# Nanobody variants against a bacterial cystatin domain-containing protein

Target sequence: MSTKEATKPHVVGGWSAYHKLTPEDQKVFNEAMKGFVGVKYTPQSVSTQVVAGMNYRFKCIASMPPSEVEWEAIVEIFRPLNGAPYITGIIRL

Starting nanobody sequence: EVQLVESGGGLVQPGRSLTLSCAASGFSVQFAIMTWYRQAPGKQRELVAFIIVGRIHYADSVKGRFTISRDNAKNSIYLQMNSLRPEDTALYYCAARPLEIRRGEEAYTYWGQGTQVTVSS

Modelled complex:
């Protein structure tokens, strides 16, 4: 019934070194994750790549309260030039 | 096993409405990028709308006429199509990209088989 197609990783241009979130970075993360339930992702650092808009990779500590278990994940977000940022993937480390 | 099953297509007159459904299994639609695509004969597949974690996007050609929605309890997404036009005639596909993968895994986009929408007098 259903078929599947592999999504190729696409590396375009240079990514910044991971750095502390600016207030703008935090706003982007909060907006993209608005309405996301279940796992709580707490960003620790971010890497960015300029495109027609901005690609973000947030290194996060993930948790699912009230459980005390934590793990690491990278939350990928795209902010278009015109429009709200949105999540594009999660890589569990 | 991931499966996507579209339904709700049919033959309708211009100006009428249809609701498409896509029932998913093997993953939670809540934690996936869920997209409607369409493909008319002889044309490339084009994006119609997607829904991600409370964010929605529409192609310009359908804005104001189509509405995508998600029902997490039924693990389904819907496409409400109003004011249908002959140019909306196409095979409509549901597609899913589950958000989370582990490092080293491939990310996949999963496709349903489609449901036909035909708008003609």
């Amino acid at each position: 019934m259903s078929t599947k197609e592999a999504t190729k990783p696409h590396v375009v241009g240079g990514w910044s070194a991971y750095h502390k979130l600016t207030p703008e970075d935090q706003k982007v993360f909060n907006e993209a994750m608005k309405g996301f339930v279940g796992v709580k992702y707490t960003p620790q650092s971010v890497s960015t790549q300029v495109v027609a808009g901005m690609n973000y990779r947030f290194k996060c500590i993930a948790s699912m309260p009230p459980s005390e278990v934590e793990w690491e994940a990278i939350v990928e977000i795209f902010r278009p030039l015109n429009g709200a940022p949105y999540i594009t993937g999660i890589i569990r480390l | 096993e991931v499966q996507l099953v579209e339904s709700g297509g049919g033959l309708v007159q211009p100006g009428r409405s249809l609701t498409l459904s896509c029932a998913a299994s093997g993953f939670s639609v809540q934690f996936a990028i869920m997209t409607w695509y369409r493909q008319a004969p002889g044309k490339q597949r084009e994006l119609v709308a997607f829904i991600i974690v409370g964010r929605i996007h529409y192609a310009d050609s359908v804005k104001g006429r189509f509405t995508i929605s998600r029902d997490n309890a039924k693990n389904s997404i819907y496409l409400q199509m109003n004011s249908l036009r002959p140019e909306d005639t196409a095979l409509y596909y549901c597609a899913a990209r589950p958000l989370e993968i582990r490092r080293g895994e491939e990310a996949y986009t999963y496709w349903g088989q489609g449901t036909q929408v035909t708008v003609s007098s």

The site on this cystatin domain-containing protein includes its N-terminal segment (Met1 to Thr7), its C-terminal strand (Tyr86 to Arg92) and a loop around Phe36. The nanobody's CDR3 pairs backbone to backbone with both terminal segments, while CDR1 and CDR2 meet the loop and the C-terminal strand. Numbering is sequential along each chain.

All structures and binding effects here are computed rather than measured, and may be mistaken. Each variant makes replacements in the incumbent, the best nanobody so far, and is compared with it.

## E100G

Glu100 in CDR3 rests against target Ile90 and Arg92. Does glycine here lose or gain affinity?

It loses predicted affinity, and no reliable bound arrangement emerges. Glycine may both remove packing and loosen a stretch that pairs with the target strand.

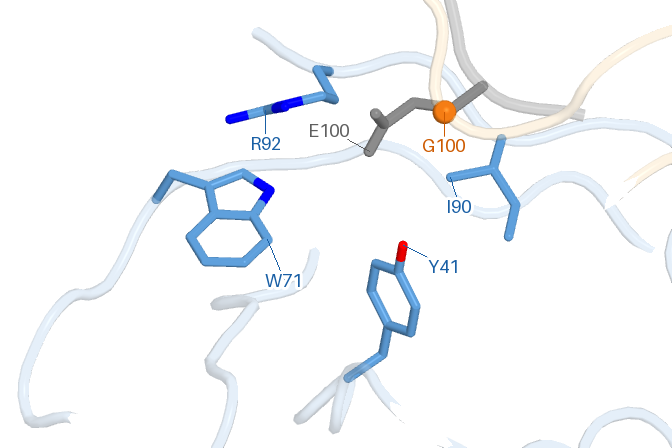
E100G near target Ile90 and Arg92, with the old side chain gray, the replacement orange and target residues blue. Throughout, dashed lines are the polar contacts of just the one model drawn; the discussion ignores those that don't recur across predictions.

## L99W/T109E

In CDR3, Leu99 touches target Ile87 and pairs with Ile90, while Thr109 pairs with target Glu5 and hydrogen-bonds to Thr7. Should these replacements leave binding intact, or change it?

The prediction is a change for the worse, with an uncertain complex. Tryptophan's bulk or repulsion between glutamates could be responsible, but their effects cannot be separated.

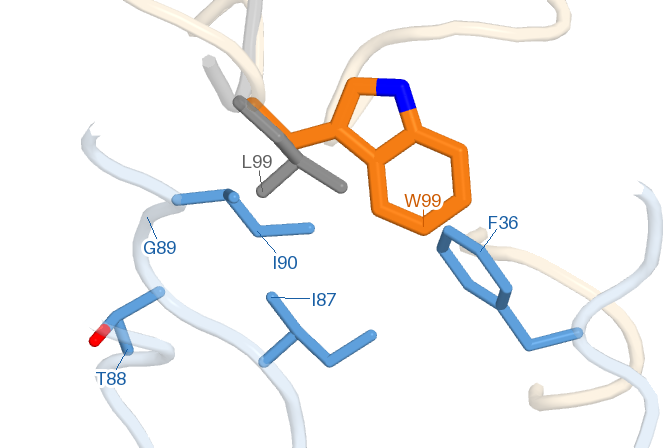
L99W beside target Phe36, Ile87 and Ile90.

## I52W

Ile52 in CDR2 lies against target Tyr86. Does tryptophan hold the target more firmly?

No, less firmly in the prediction. No dependable placement is found, so crowding by the large ring is only a possible explanation.

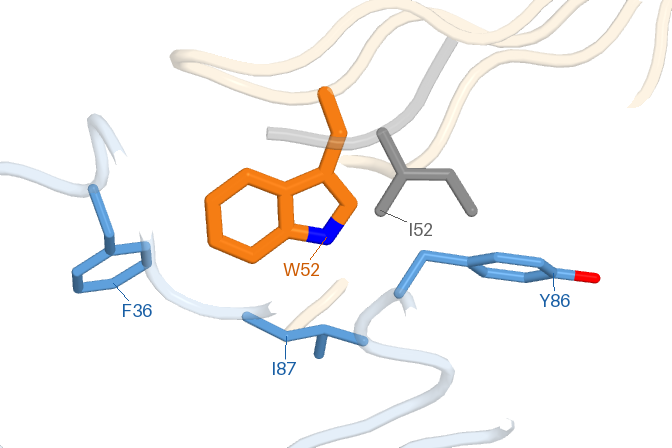
I52W beside target Phe36, Tyr86 and Ile87.

## Q30W/V53F

Gln30 in CDR1 grazes target Val37, and Val53 in CDR2 contacts target Phe36 and Ile87. Is there any binding benefit from two aromatic replacements?

None: the pair is a predicted liability. The binding geometry is unresolved, though either ring might be too large for this patch.

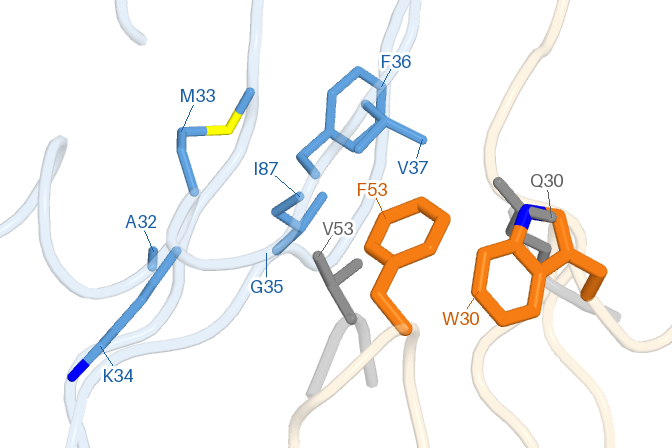
Q30W/V53F near target Phe36, Val37 and Ile87.

## I52K

Lysine replaces binder Ile52, the neighbor of target Tyr86. Does affinity rise or fall?

It is predicted to fall, so the starting design remains the incumbent. There is no trustworthy complex to inspect, but a long, charged side chain may suit this nonpolar contact poorly.

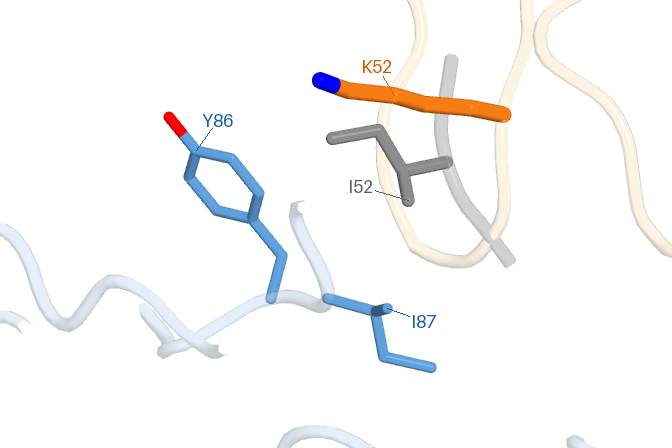
I52K beside target Tyr86 and Ile87.

## A107Y

Ala107 in CDR3 pairs with the backbone of target Thr7. Should tyrosine alter binding?

Yes, greatly for the better in the model, and this variant becomes the incumbent. Tyr107 keeps the pairing, lies against target Glu76 and Gly89, and hydrogen-bonds to Glu76 and the Ile90 backbone. Its ring and hydroxyl seem to bridge separate target segments, outweighing the lost contact between binder Glu100 and target Arg92.

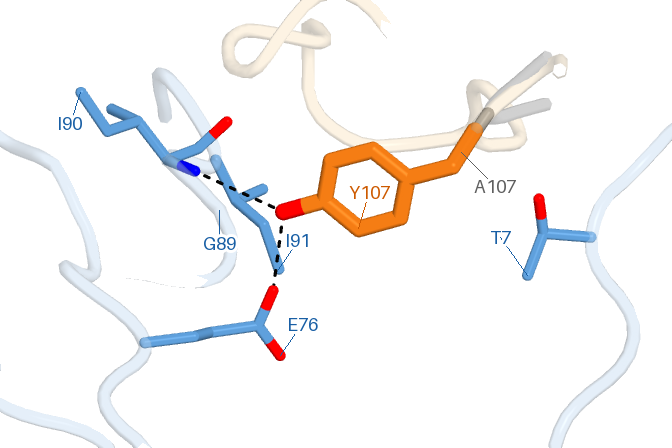
A107Y among target Thr7, Glu76, Gly89 and Ile90.

## T109L

Binder Thr109 hydrogen-bonds to target Thr7 and pairs with Glu5. Is the target held more tightly with leucine?

No, the modelled hold is weaker. Backbone pairing survives, but the bond to target Thr7 disappears, suggesting that threonine's hydroxyl is worth more here than extra hydrophobic surface.

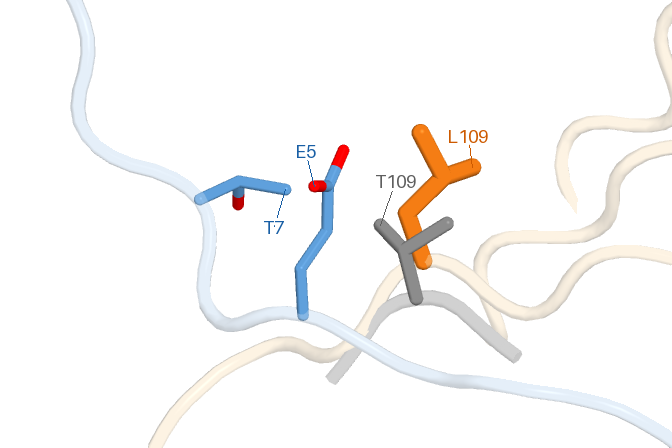
T109L beside target Glu5 and Thr7.

## F31Y/G54T

Phe31 in CDR1 leans on target Phe36, and Gly54 in CDR2 only brushes target Lys34. Does binding benefit from this pair?

Yes, a benefit is predicted, and both replacements carry forward. Tyr31 keeps its packing and hydrogen-bonds to the backbone of target Val37, while Thr54 bonds to that of target Lys34. Binder Val53 also gains contact with target Gly35. The added hydroxyls probably secure this loop, though neither replacement can be credited alone.

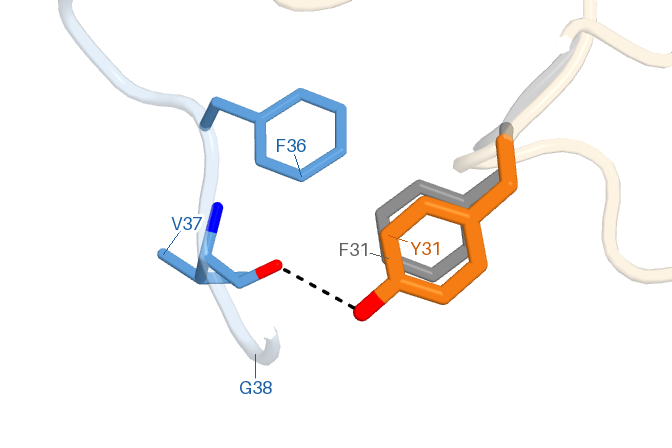
F31Y beside target Phe36, Val37 and Gly38.

## R55Y

Arg55 in CDR2 touches target Tyr86 and hydrogen-bonds to the backbone of Ala84. Does tyrosine gain or lose affinity?

Neither, to judge by the prediction, so the incumbent stays. Tyr55 rests on both target residues, apparently trading a hydrogen bond for packing of similar value.

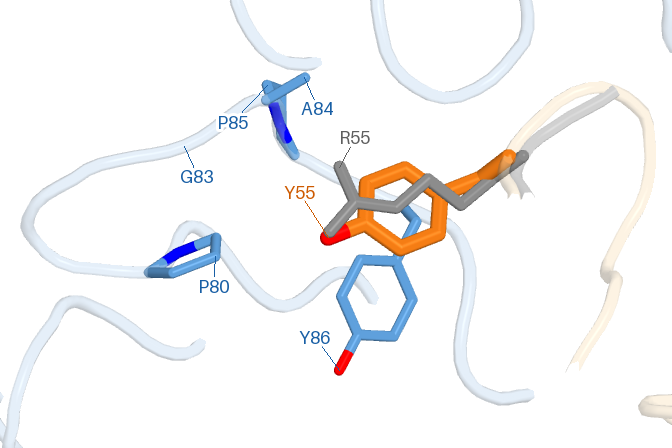
R55Y near target Ala84, Pro85 and Tyr86.

## I101Y

Ile101 in CDR3 sits against target Ile91 and pairs with Ile90 and Arg92. Should tyrosine preserve binding, or shift it?

Predicted binding shifts sharply for the worse. Tyr101 keeps the pairing and hydrogen-bonds to target Glu76, while binder Tyr107 loses its bond to that glutamate and its contact with target Gly89. The two tyrosines appear to compete for one space.

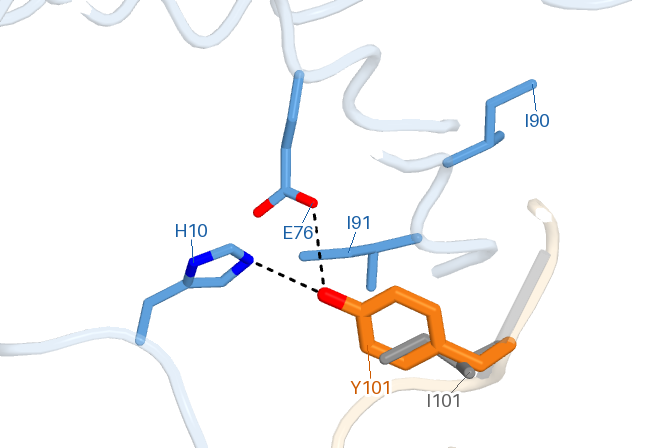
I101Y among target Glu76, Ile90 and Ile91.

## Y107I

Binder Tyr107 links target Thr7, Glu76, Gly89 and Ile90. Does isoleucine give a firmer grip?

No, the computed grip is far weaker. Ile107 contacts only target Thr7, to which binder Thr109 no longer hydrogen-bonds. Like alanine, isoleucine presumably lacks the reach and polar tip to bridge the site.

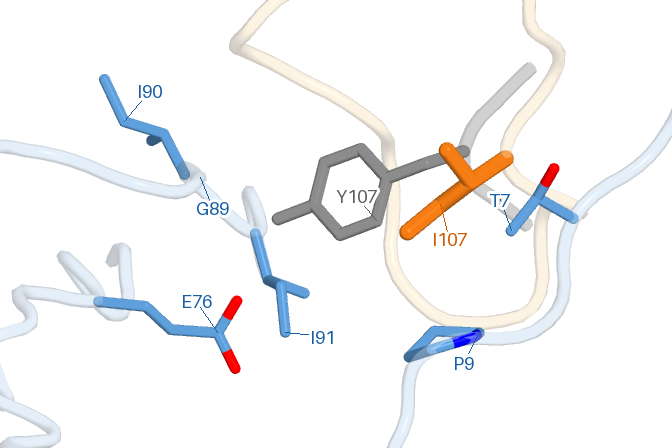
Y107I among target Thr7, Glu76, Gly89 and Ile90.

## I52V

In the incumbent, Ile52 touches target Tyr86 and Ile87. Is there any advantage in valine?

Yes, predicted binding improves, and this variant takes over. Val52 retains only the contact with target Tyr86, so the contacts do not explain the gain. Together with the tryptophan and lysine results, it suggests limited room.

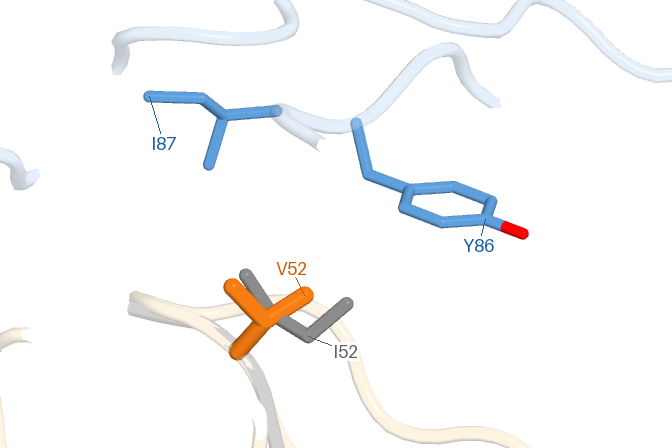
I52V beside target Tyr86 and Ile87.

## I101D

Aspartate replaces binder Ile101, which runs along target Ile90, Ile91 and Arg92. Does affinity go up or down?

Predicted affinity drops steeply. Asp101 makes no lasting contact, and binder Arg103 lets go of target Arg92 and Leu93. A charge at this hydrophobic position probably unzips part of the strand pairing.

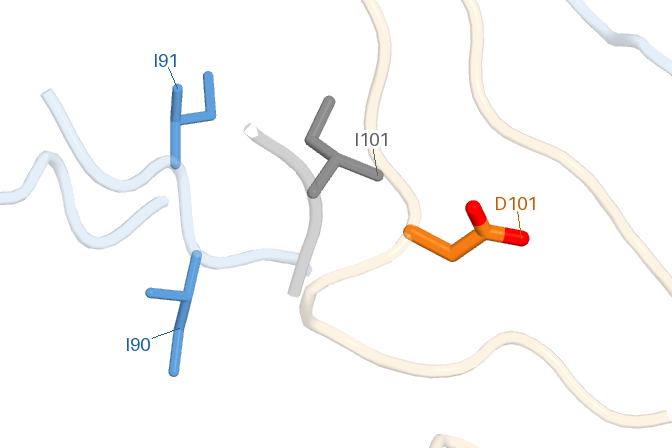
I101D beside target Ile90 and Ile91.

## R102Y

Arg102 in CDR3 sits near target Arg92, another positive charge. Should tyrosine change binding or leave it intact?

It leaves modelled binding about the same and is not kept. Tyr102 lies against target Arg92 without the charge conflict, which suggests that the repulsion costs little.

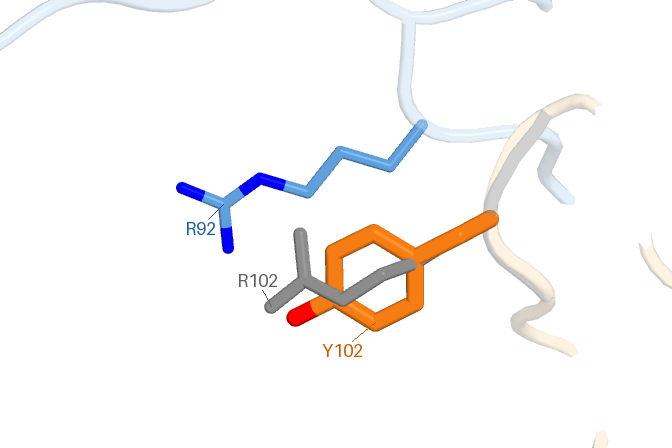
R102Y beside target Arg92.

## R102W/Y108L

Binder Arg102 neighbors target Arg92, while binder Tyr108 covers target Lys4, Glu5 and Ala6. Does this pair bind the target more firmly?

No, it is expected to bind less firmly. Trp102 contacts target Arg92, but Leu108 reaches only target Ala6, and binder Trp111 loses its packing with target Glu5. Thinner N-terminal coverage is a plausible cause, although neither replacement is tested alone.

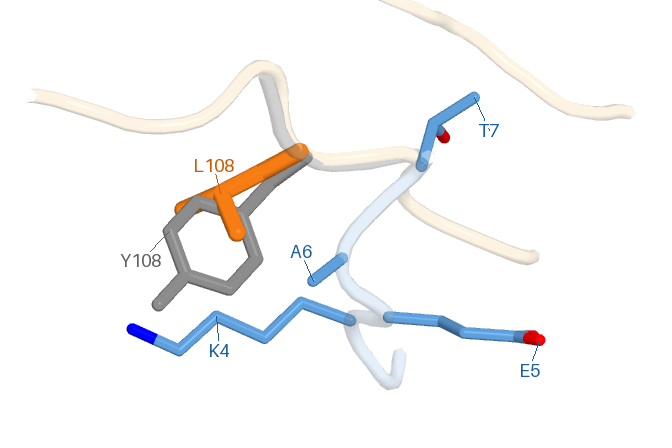
Y108L near target Lys4, Glu5 and Ala6.

## Y110N

Tyr110 in CDR3 lies along target Lys4. Does asparagine bring any benefit?

None: it harms predicted binding. Asn110 has no stable partner, and binder Trp111 loses contacts with target Ser2 and Glu5. The ring likely supports the lysine's hydrocarbon stretch and steadies the segment around it.

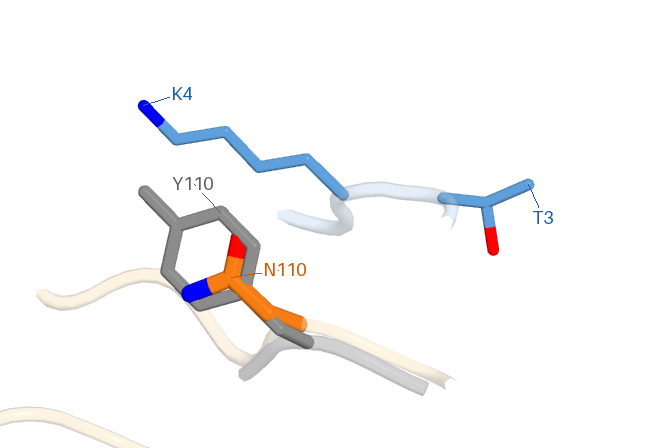
Y110N beside target Thr3 and Lys4.

## Y31W/R103K

Binder Tyr31 touches target Phe36 and hydrogen-bonds to the Val37 backbone. Binder Arg103 pairs with target Arg92 and touches Leu93. Does this variant gain or lose affinity?

It loses affinity in the prediction. Lys103 preserves arginine's contacts, Trp31 touches target Phe36 and Val37 without the hydrogen bond, and binder Val53 leaves target Gly35. A looser hold on the loop may be the reason, but a cost from lysine cannot be excluded.

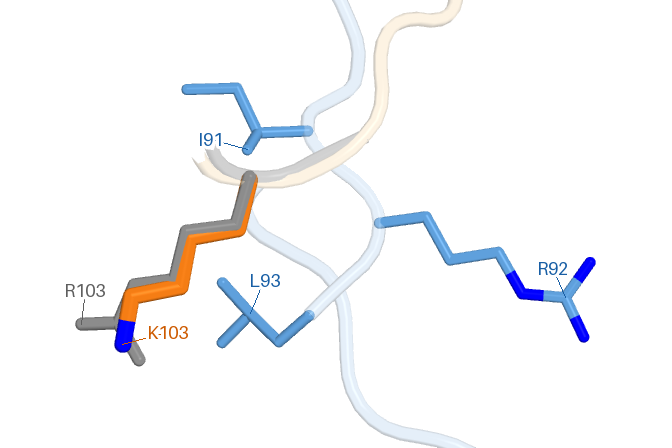
R103K beside target Ile91, Arg92 and Leu93.

## F31Y/I52V/G54T/A107Y

The best design overall carries these replacements and is predicted to bind far better than the start, with a confidently modelled interface.

Its sequence: EVQLVESGGGLVQPGRSLTLSCAASGFSVQYAIMTWYRQAPGKQRELVAFIVVTRIHYADSVKGRFTISRDNAKNSIYLQMNSLRPEDTALYYCAARPLEIRRGEEYYTYWGQGTQVTVSS

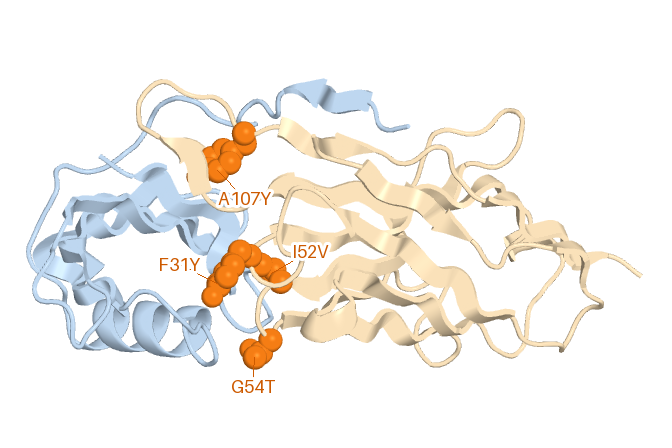
The whole final complex, with the target pale blue, the binder pale orange and the side chains of F31Y/I52V/G54T/A107Y as orange spheres.

The predictions favor a CDR3 that pairs with both terminal segments of the target, with binder Tyr107 reaching across to target Glu76 and Ile90. Along the C-terminal strand, they favor an aliphatic side chain, isoleucine, at binder position 101. Along the N-terminal segment, they favor the binder's small polar Thr109, aromatic Tyr110 and, less certainly, Tyr108. Compact binder Val52 suits target Tyr86, and binder Tyr31 and Thr54 together offer hydroxyls to the target loop.

On the binder, positions 55 and 102 tolerate tyrosine without predicted gain. The models argue against glycine at 100, long or bulky side chains at 52 and, above all, tyrosine or aspartate at 101 or the loss of Tyr107.